Designing a minibinder for a MerR family transcriptional regulator

The target is a MerR family transcriptional regulator from Pseudomonadota.

Target sequence: MKIGTLARRSGLSAHTLRYYERIGLLPYADRDGSGQRDYDASILNWIEFLGRLKAANMPIREMLRYAELVEGGDRTFSQRREMLENQRERVKERLAELDACLRVLDRKIAFYSEAEERTGNDEPSNENTDAPTGTGT

Starting binder sequence: GLSEEDQARIERLLDLFDRFIDAARRRPGSPEARALGARFEERELEFQQSLEDPEDLENFEYIMEVVGRRAARALARAAR

All structures here are computed, and the effects on binding are estimates that no experiment has tested.

1. What happens with valine in place of the binder's Ile10 and leucine in place of its Val66? Ile10 grazes target Tyr19, while Val66 grazes target Ile23, Gly24 and Glu68. Prediction: Computed affinity falls, and the model finds no reliable binding arrangement. Either change could be responsible.

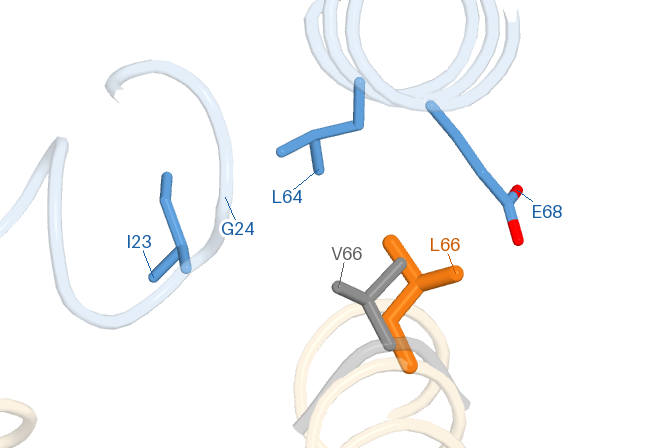
Leucine in place of binder Val66 near target Ile23, Gly24, Leu64 and Glu68, with the old side chain gray, the new one orange and target residues blue. Dashes in these pictures mark polar contacts in a single prediction; the text goes by what most predictions agree on, which may be fewer bonds.

2. How does the binder fare with aspartate in place of Val67, which brushes target Arg22 and Ile23, and tyrosine in place of Arg69, which forms a salt bridge with target Glu68? Prediction: Modeled affinity falls, with no dependable placement. Losing the charge pair or putting an acid beside nonpolar Ile23 might explain it.

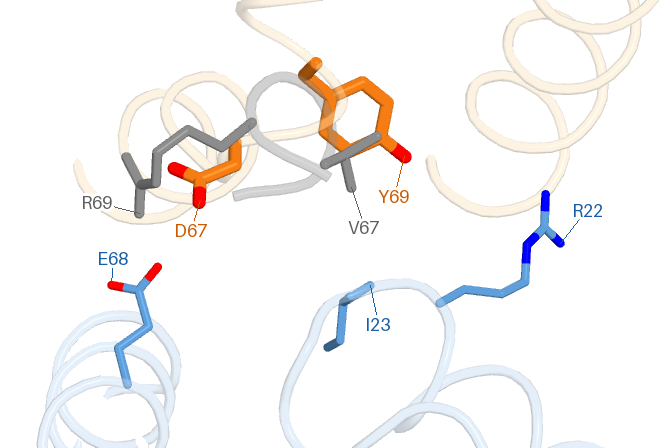
Aspartate in place of binder Val67 and tyrosine in place of Arg69, overlaid on the earlier pose near target Arg22, Ile23 and Glu68.

3. What about isoleucine in place of the binder's lightly contacting Val66, together with histidine in place of Arg69, the partner of target Glu68? Prediction: Expected affinity falls, and the binding geometry is uncertain. Mostly neutral histidine may replace arginine poorly, though the two effects cannot be separated.

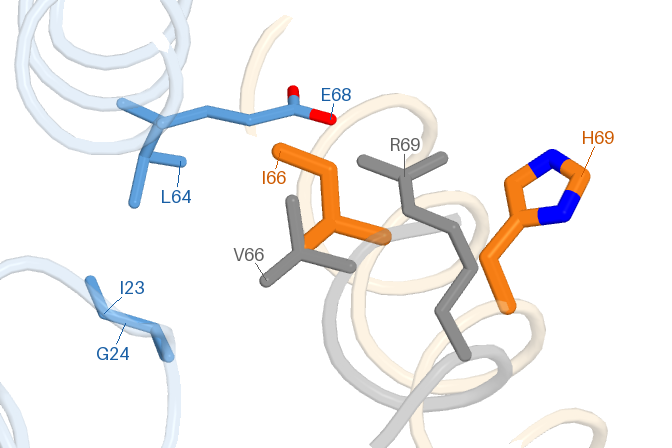
Isoleucine in place of binder Val66 and histidine in place of Arg69, near target Ile23, Gly24, Leu64 and Glu68.

4. In the binder's first helix, Gln7 rests against target Tyr19. What does glutamate in place of Gln7 do? Prediction: Computed affinity holds about level. Glutamate keeps that contact and adds a salt bridge to target Lys54, but hydrogen bonds from binder Tyr62 and Arg70 are lost, perhaps offsetting the gain. The starting design remains the running best.

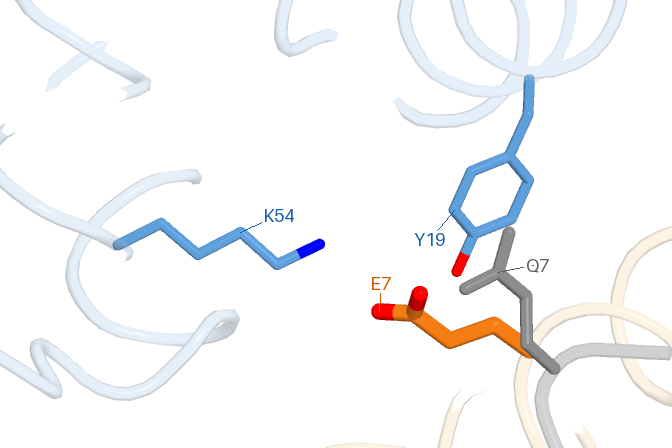
Glutamate in place of binder Gln7, with target Tyr19 and Lys54.

5. Binder Ile10 only skims target Tyr19. What follows from methionine in place of Ile10? Prediction: Modeled affinity falls. This candidate cannot be placed reliably on the target, so there are no contacts to explain why.

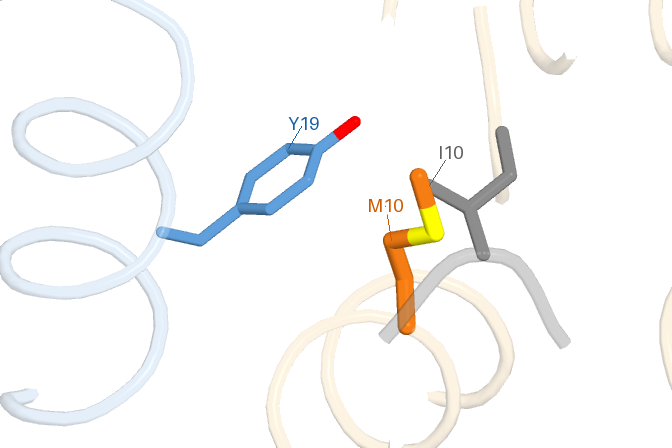
Methionine in place of binder Ile10, beside target Tyr19.

6. In the binder's third helix, Glu55 forms a salt bridge with target Arg61, while Tyr62 lies against target Arg61, Leu64 and Arg65 and hydrogen-bonds to Glu68. What comes of aspartate in place of Glu55 and methionine in place of Tyr62? Prediction: Expected affinity rises sharply, and both changes enter the running best. Asp55 keeps the bridge, Met62 keeps the packing without the hydrogen bond, and binder Arg70 gains a bridge to target Glu71. Flexible methionine may fit the leucine and arginine stems better than a ring, although this candidate alone cannot assign credit.

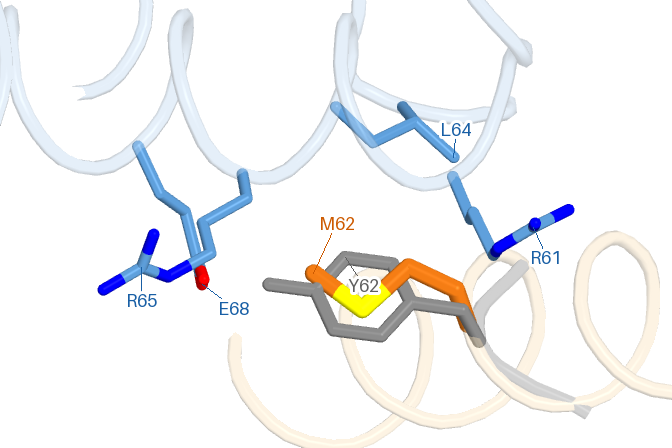
Methionine in place of binder Tyr62, with target Arg61, Leu64, Arg65 and Glu68.

7. Binder Asn59 touches target Ile60 and hydrogen-bonds to the backbone and side chain of target Arg61. How does aspartate in place of Asn59 compare? Prediction: Computed affinity rises, making this the running best. Asp59 retains the packing and backbone bond and now forms a salt bridge with Arg61, so it probably helps by adding charge while preserving shape. The backbone of binder Asp55 also bonds to Arg61, while binder Arg70 loses its bridge to target Glu71.

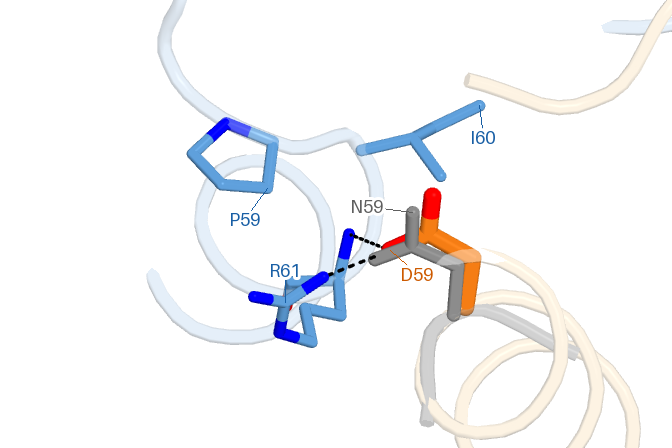
Aspartate in place of binder Asn59, with target Pro59, Ile60 and Arg61.

8. Binder Asp55 now holds target Arg61 by a salt bridge and a backbone hydrogen bond. What if glutamate returns in place of Asp55? Prediction: Modeled affinity is essentially unchanged, and Asp55 stays. The bridge survives without the backbone bond. Either acid seems to serve, which suggests that Met62 supplies most of the gain in candidate 6.

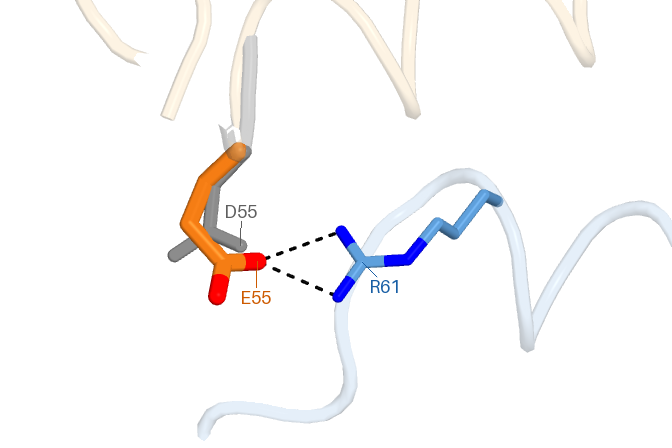
Glutamate in place of binder Asp55, beside target Arg61.

9. And glutamate in place of binder Asp59, which sits against target Ile60 and grips the backbone and charged group of Arg61? Prediction: Expected affinity falls steeply. Glu59 still touches Ile60 but loses both links to Arg61. The charge is the same, so the extra carbon likely pushes the carboxylate out of position.

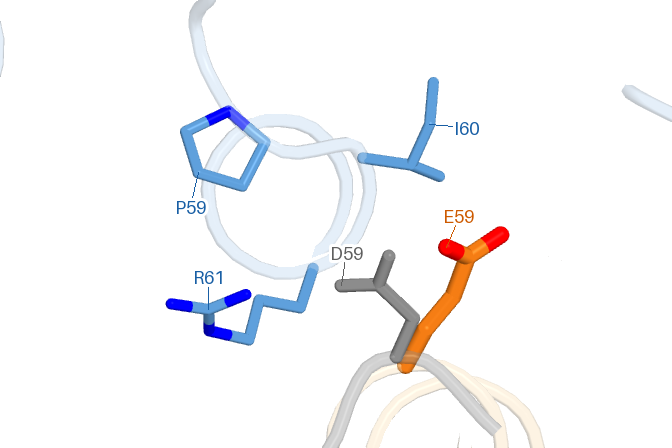
Glutamate in place of binder Asp59, with target Pro59, Ile60 and Arg61.

10. What is the effect of leucine in place of binder Arg69, which pairs with target Glu68? Prediction: There is a fall in computed affinity. Leucine makes no lasting target contact, and although binder Arg73 takes up a bridge to Glu68, it apparently does not compensate.

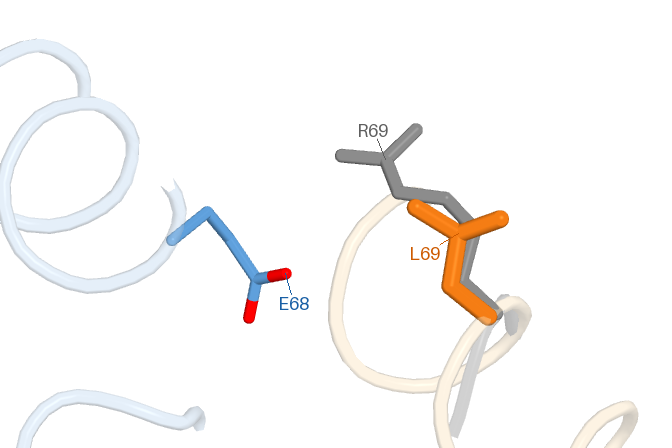
Leucine in place of binder Arg69, beside target Glu68.

11. Binder Arg70 hydrogen-bonds to the backbone of target Glu21 and Leu26 and lies against Gly24 and Tyr28 in a target loop. What does serine in place of Arg70 bring? Prediction: Modeled affinity falls a long way. Serine has no steady contact, and binder Val66 loses its packing against target Glu68. Serine is probably too short to reach the backbone oxygens available to arginine.

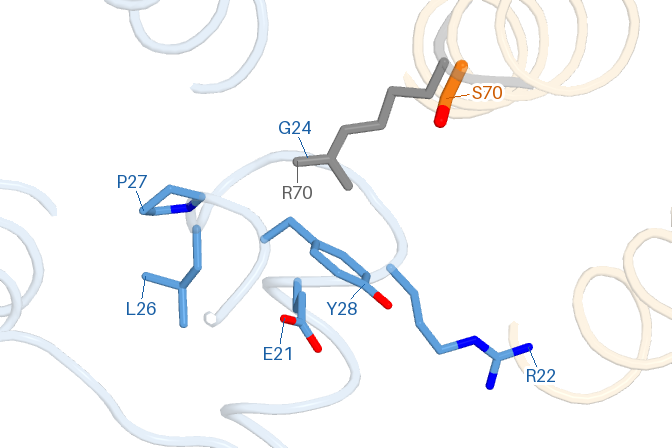
Serine in place of binder Arg70, with target Glu21, Arg22, Gly24, Leu26, Pro27 and Tyr28.

12. Binder Met62 nestles against target Arg61, Leu64 and Arg65. How does isoleucine in place of Met62 perform? Prediction: Expected affinity falls sharply. Isoleucine touches the same residues, and binder Asp55 loses a backbone bond that seems dispensable in candidate 8, so the contacts explain little. An unbranched, flexible chain may fit here better than either a branched one or tyrosine's ring.

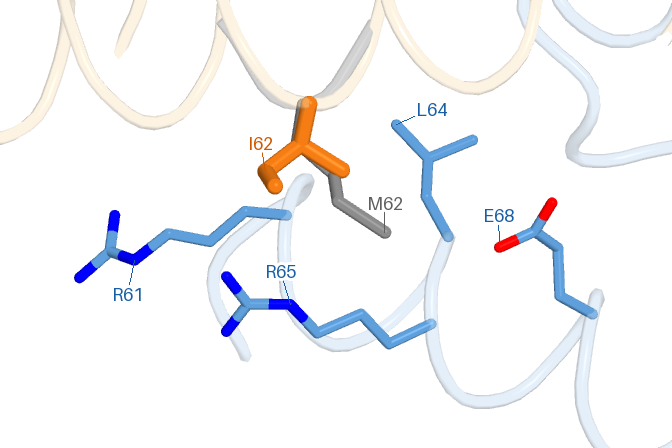
Isoleucine in place of binder Met62, with target Arg61, Leu64, Arg65 and Glu68.

13. What results from tyrosine in place of binder Asp55, with its salt bridge and backbone bond to target Arg61? Prediction: Computed affinity falls. Tyrosine only brushes Arg61, and binder Val66 slips off target Glu68. Since both acids do about equally well here, the missing negative charge is the likely cause.

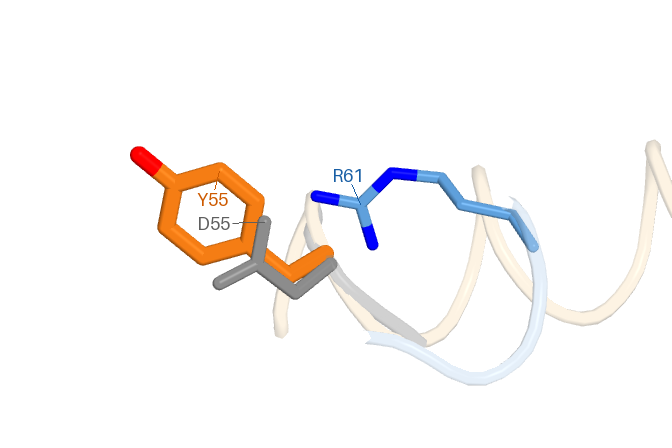
Tyrosine in place of binder Asp55, beside target Arg61.

14. Binder Asp15 forms a salt bridge with target Arg22, and binder Val66 leans on target Glu68. What happens with asparagine in place of Asp15 and leucine in place of Val66? Prediction: The result is a large fall in modeled affinity. Asn15 has no stable contact, while Leu66 touches target Leu64 and Glu68, and binder Ile63 loses contact with Leu64. The lost charge, crowding by leucine or both could be at fault.

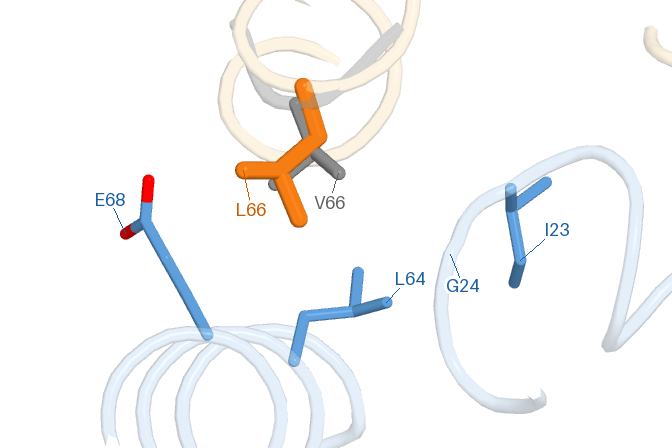
Leucine in place of binder Val66, with target Ile23, Gly24, Leu64 and Glu68.

15. Binder Glu58 lies along target Arg61 and forms a salt bridge with it. How about tyrosine in place of Glu58? Prediction: Expected affinity falls. The ring preserves the packing but cannot supply the bridge, again suggesting that Arg61 favors acidic neighbors.

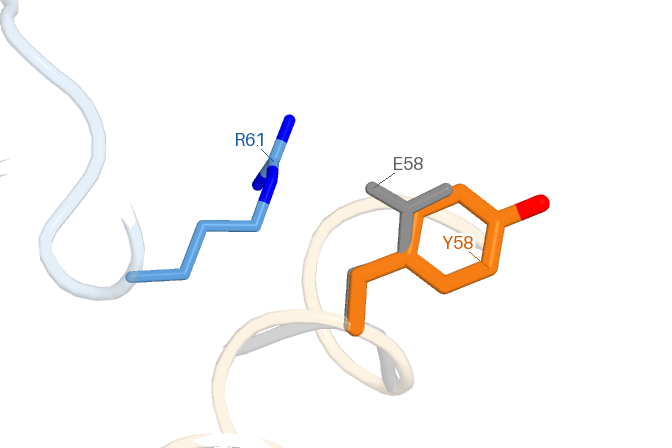
Tyrosine in place of binder Glu58, beside target Arg61.

16. Back in the first helix, binder Glu11 hydrogen-bonds to target His15 and touches both it and Tyr19. What does methionine in place of Glu11 do? Prediction: Computed affinity rises, and Met11 joins the running best. It settles against target Arg18, Tyr19 and Arg22, where the ring and arginine stems plausibly suit a nonpolar chain. Binder Ile10 now packs against Tyr19 and binder Arg73 pairs with target Glu71, although binder Asp15 loses its bridge to Arg22.

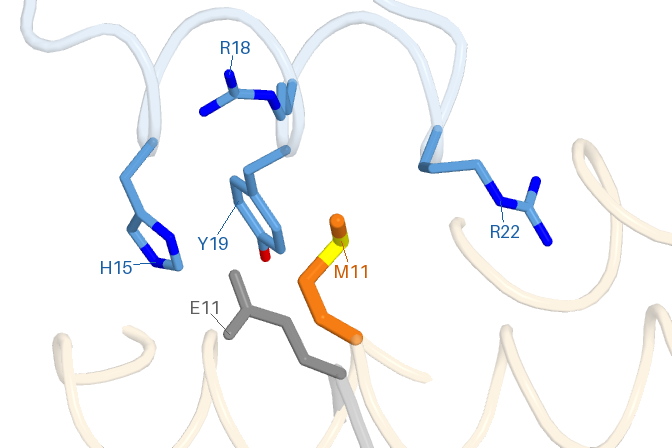
Methionine in place of binder Glu11, with target His15, Arg18, Tyr19 and Arg22.

17. One helical turn away, binder Gln7 still rests on target Tyr19. What follows from leucine in place of Gln7? Prediction: Modeled affinity falls steeply. Leucine also rests on Tyr19, so the contacts leave this unexplained. Given that glutamate is tolerated in candidate 4, the position may need a polar tip.

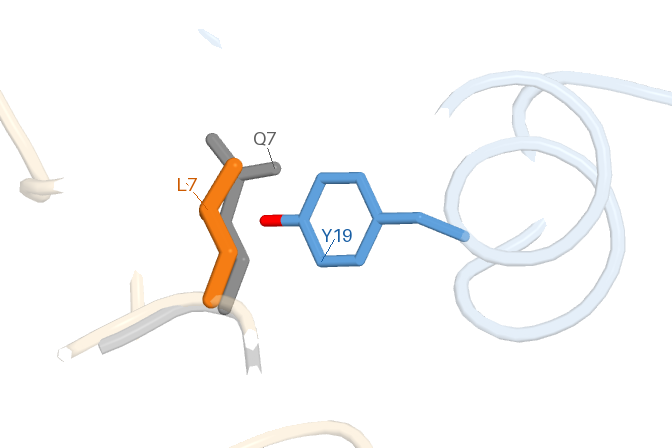
Leucine in place of binder Gln7, beside target Tyr19.

18. How does the binder respond to serine in place of Asp18, which forms a salt bridge with target Arg22? Prediction: Expected affinity stays about the same, and the running best keeps Asp18. Serine hydrogen-bonds to Arg22, which appears to be enough here.

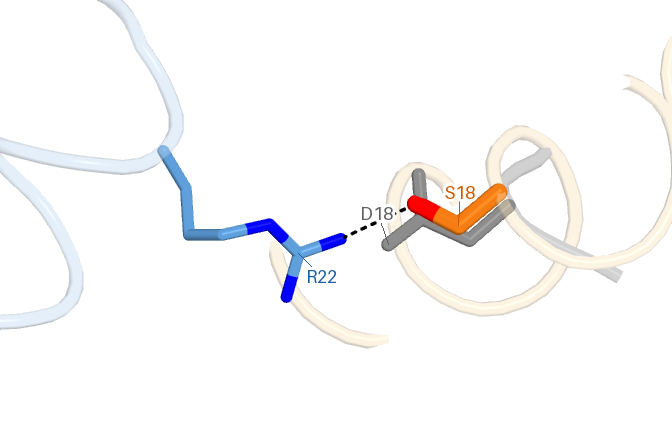
Serine in place of binder Asp18, beside target Arg22.

19. What about threonine in place of binder Arg70, which bonds to the backbone of target Glu21 and Leu26 and touches Gly24 and Tyr28? Prediction: Computed affinity falls. Threonine makes no persistent contact, and binder Arg73 loses its bridge to target Glu71. Like serine, it probably lacks the reach.

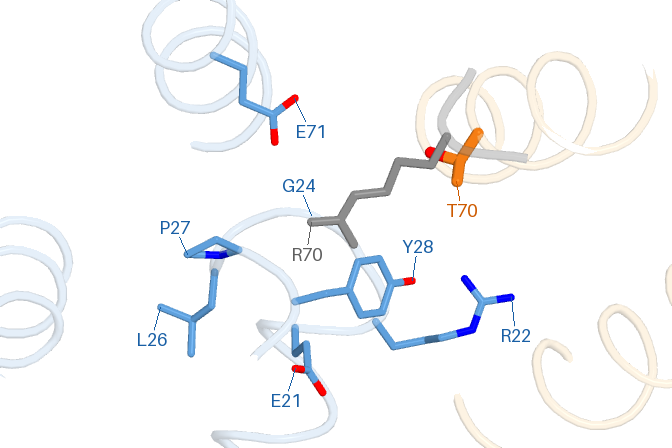
Threonine in place of binder Arg70, with target Glu21, Arg22, Gly24, Leu26, Pro27, Tyr28 and Glu71.

The best design overall is candidate 16, with methionine in place of Glu11, aspartate in place of Glu55, aspartate in place of Asn59 and methionine in place of Tyr62. Its predicted affinity is far above that of the starting design, and its interface is modeled with confidence.

Final binder sequence: GLSEEDQARIMRLLDLFDRFIDAARRRPGSPEARALGARFEERELEFQQSLEDPDDLEDFEMIMEVVGRRAARALARAAR

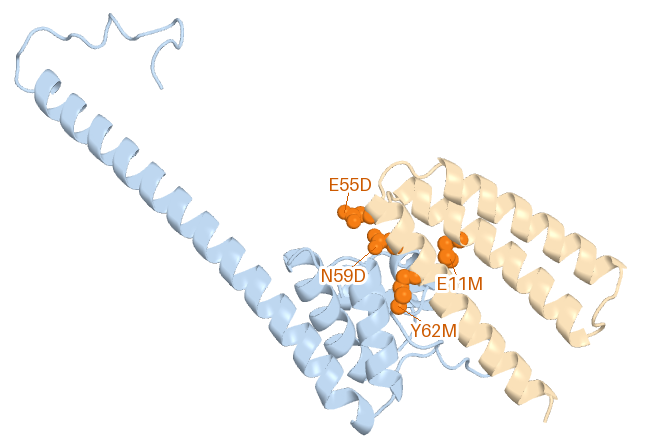
The final complex, with the target pale blue, the binder pale orange and side chains that differ from the start as orange spheres.

In the binder's third helix, the predictions favor acids around target Arg61: aspartate or glutamate at 55, glutamate at 58 and specifically aspartate at 59. They favor methionine at 62 against target Arg61, Leu64 and Arg65, arginine at 69 for target Glu68, and arginine at 70 to reach the target backbone at Glu21 and Leu26. In the first helix, they prefer methionine at 11 across target Arg18, Tyr19 and Arg22, with isoleucine at 10 and glutamine or glutamate at 7 beside Tyr19. Aspartate or serine at 18 can serve target Arg22.

The predictions disfavor tyrosine at binder positions 55 and 58, a longer acid at 59, isoleucine at 62, leucine at 7 or 69, methionine at 10 and short side chains at 70. Keeping binder Val66 also seems prudent, although larger residues there appear only alongside other changes.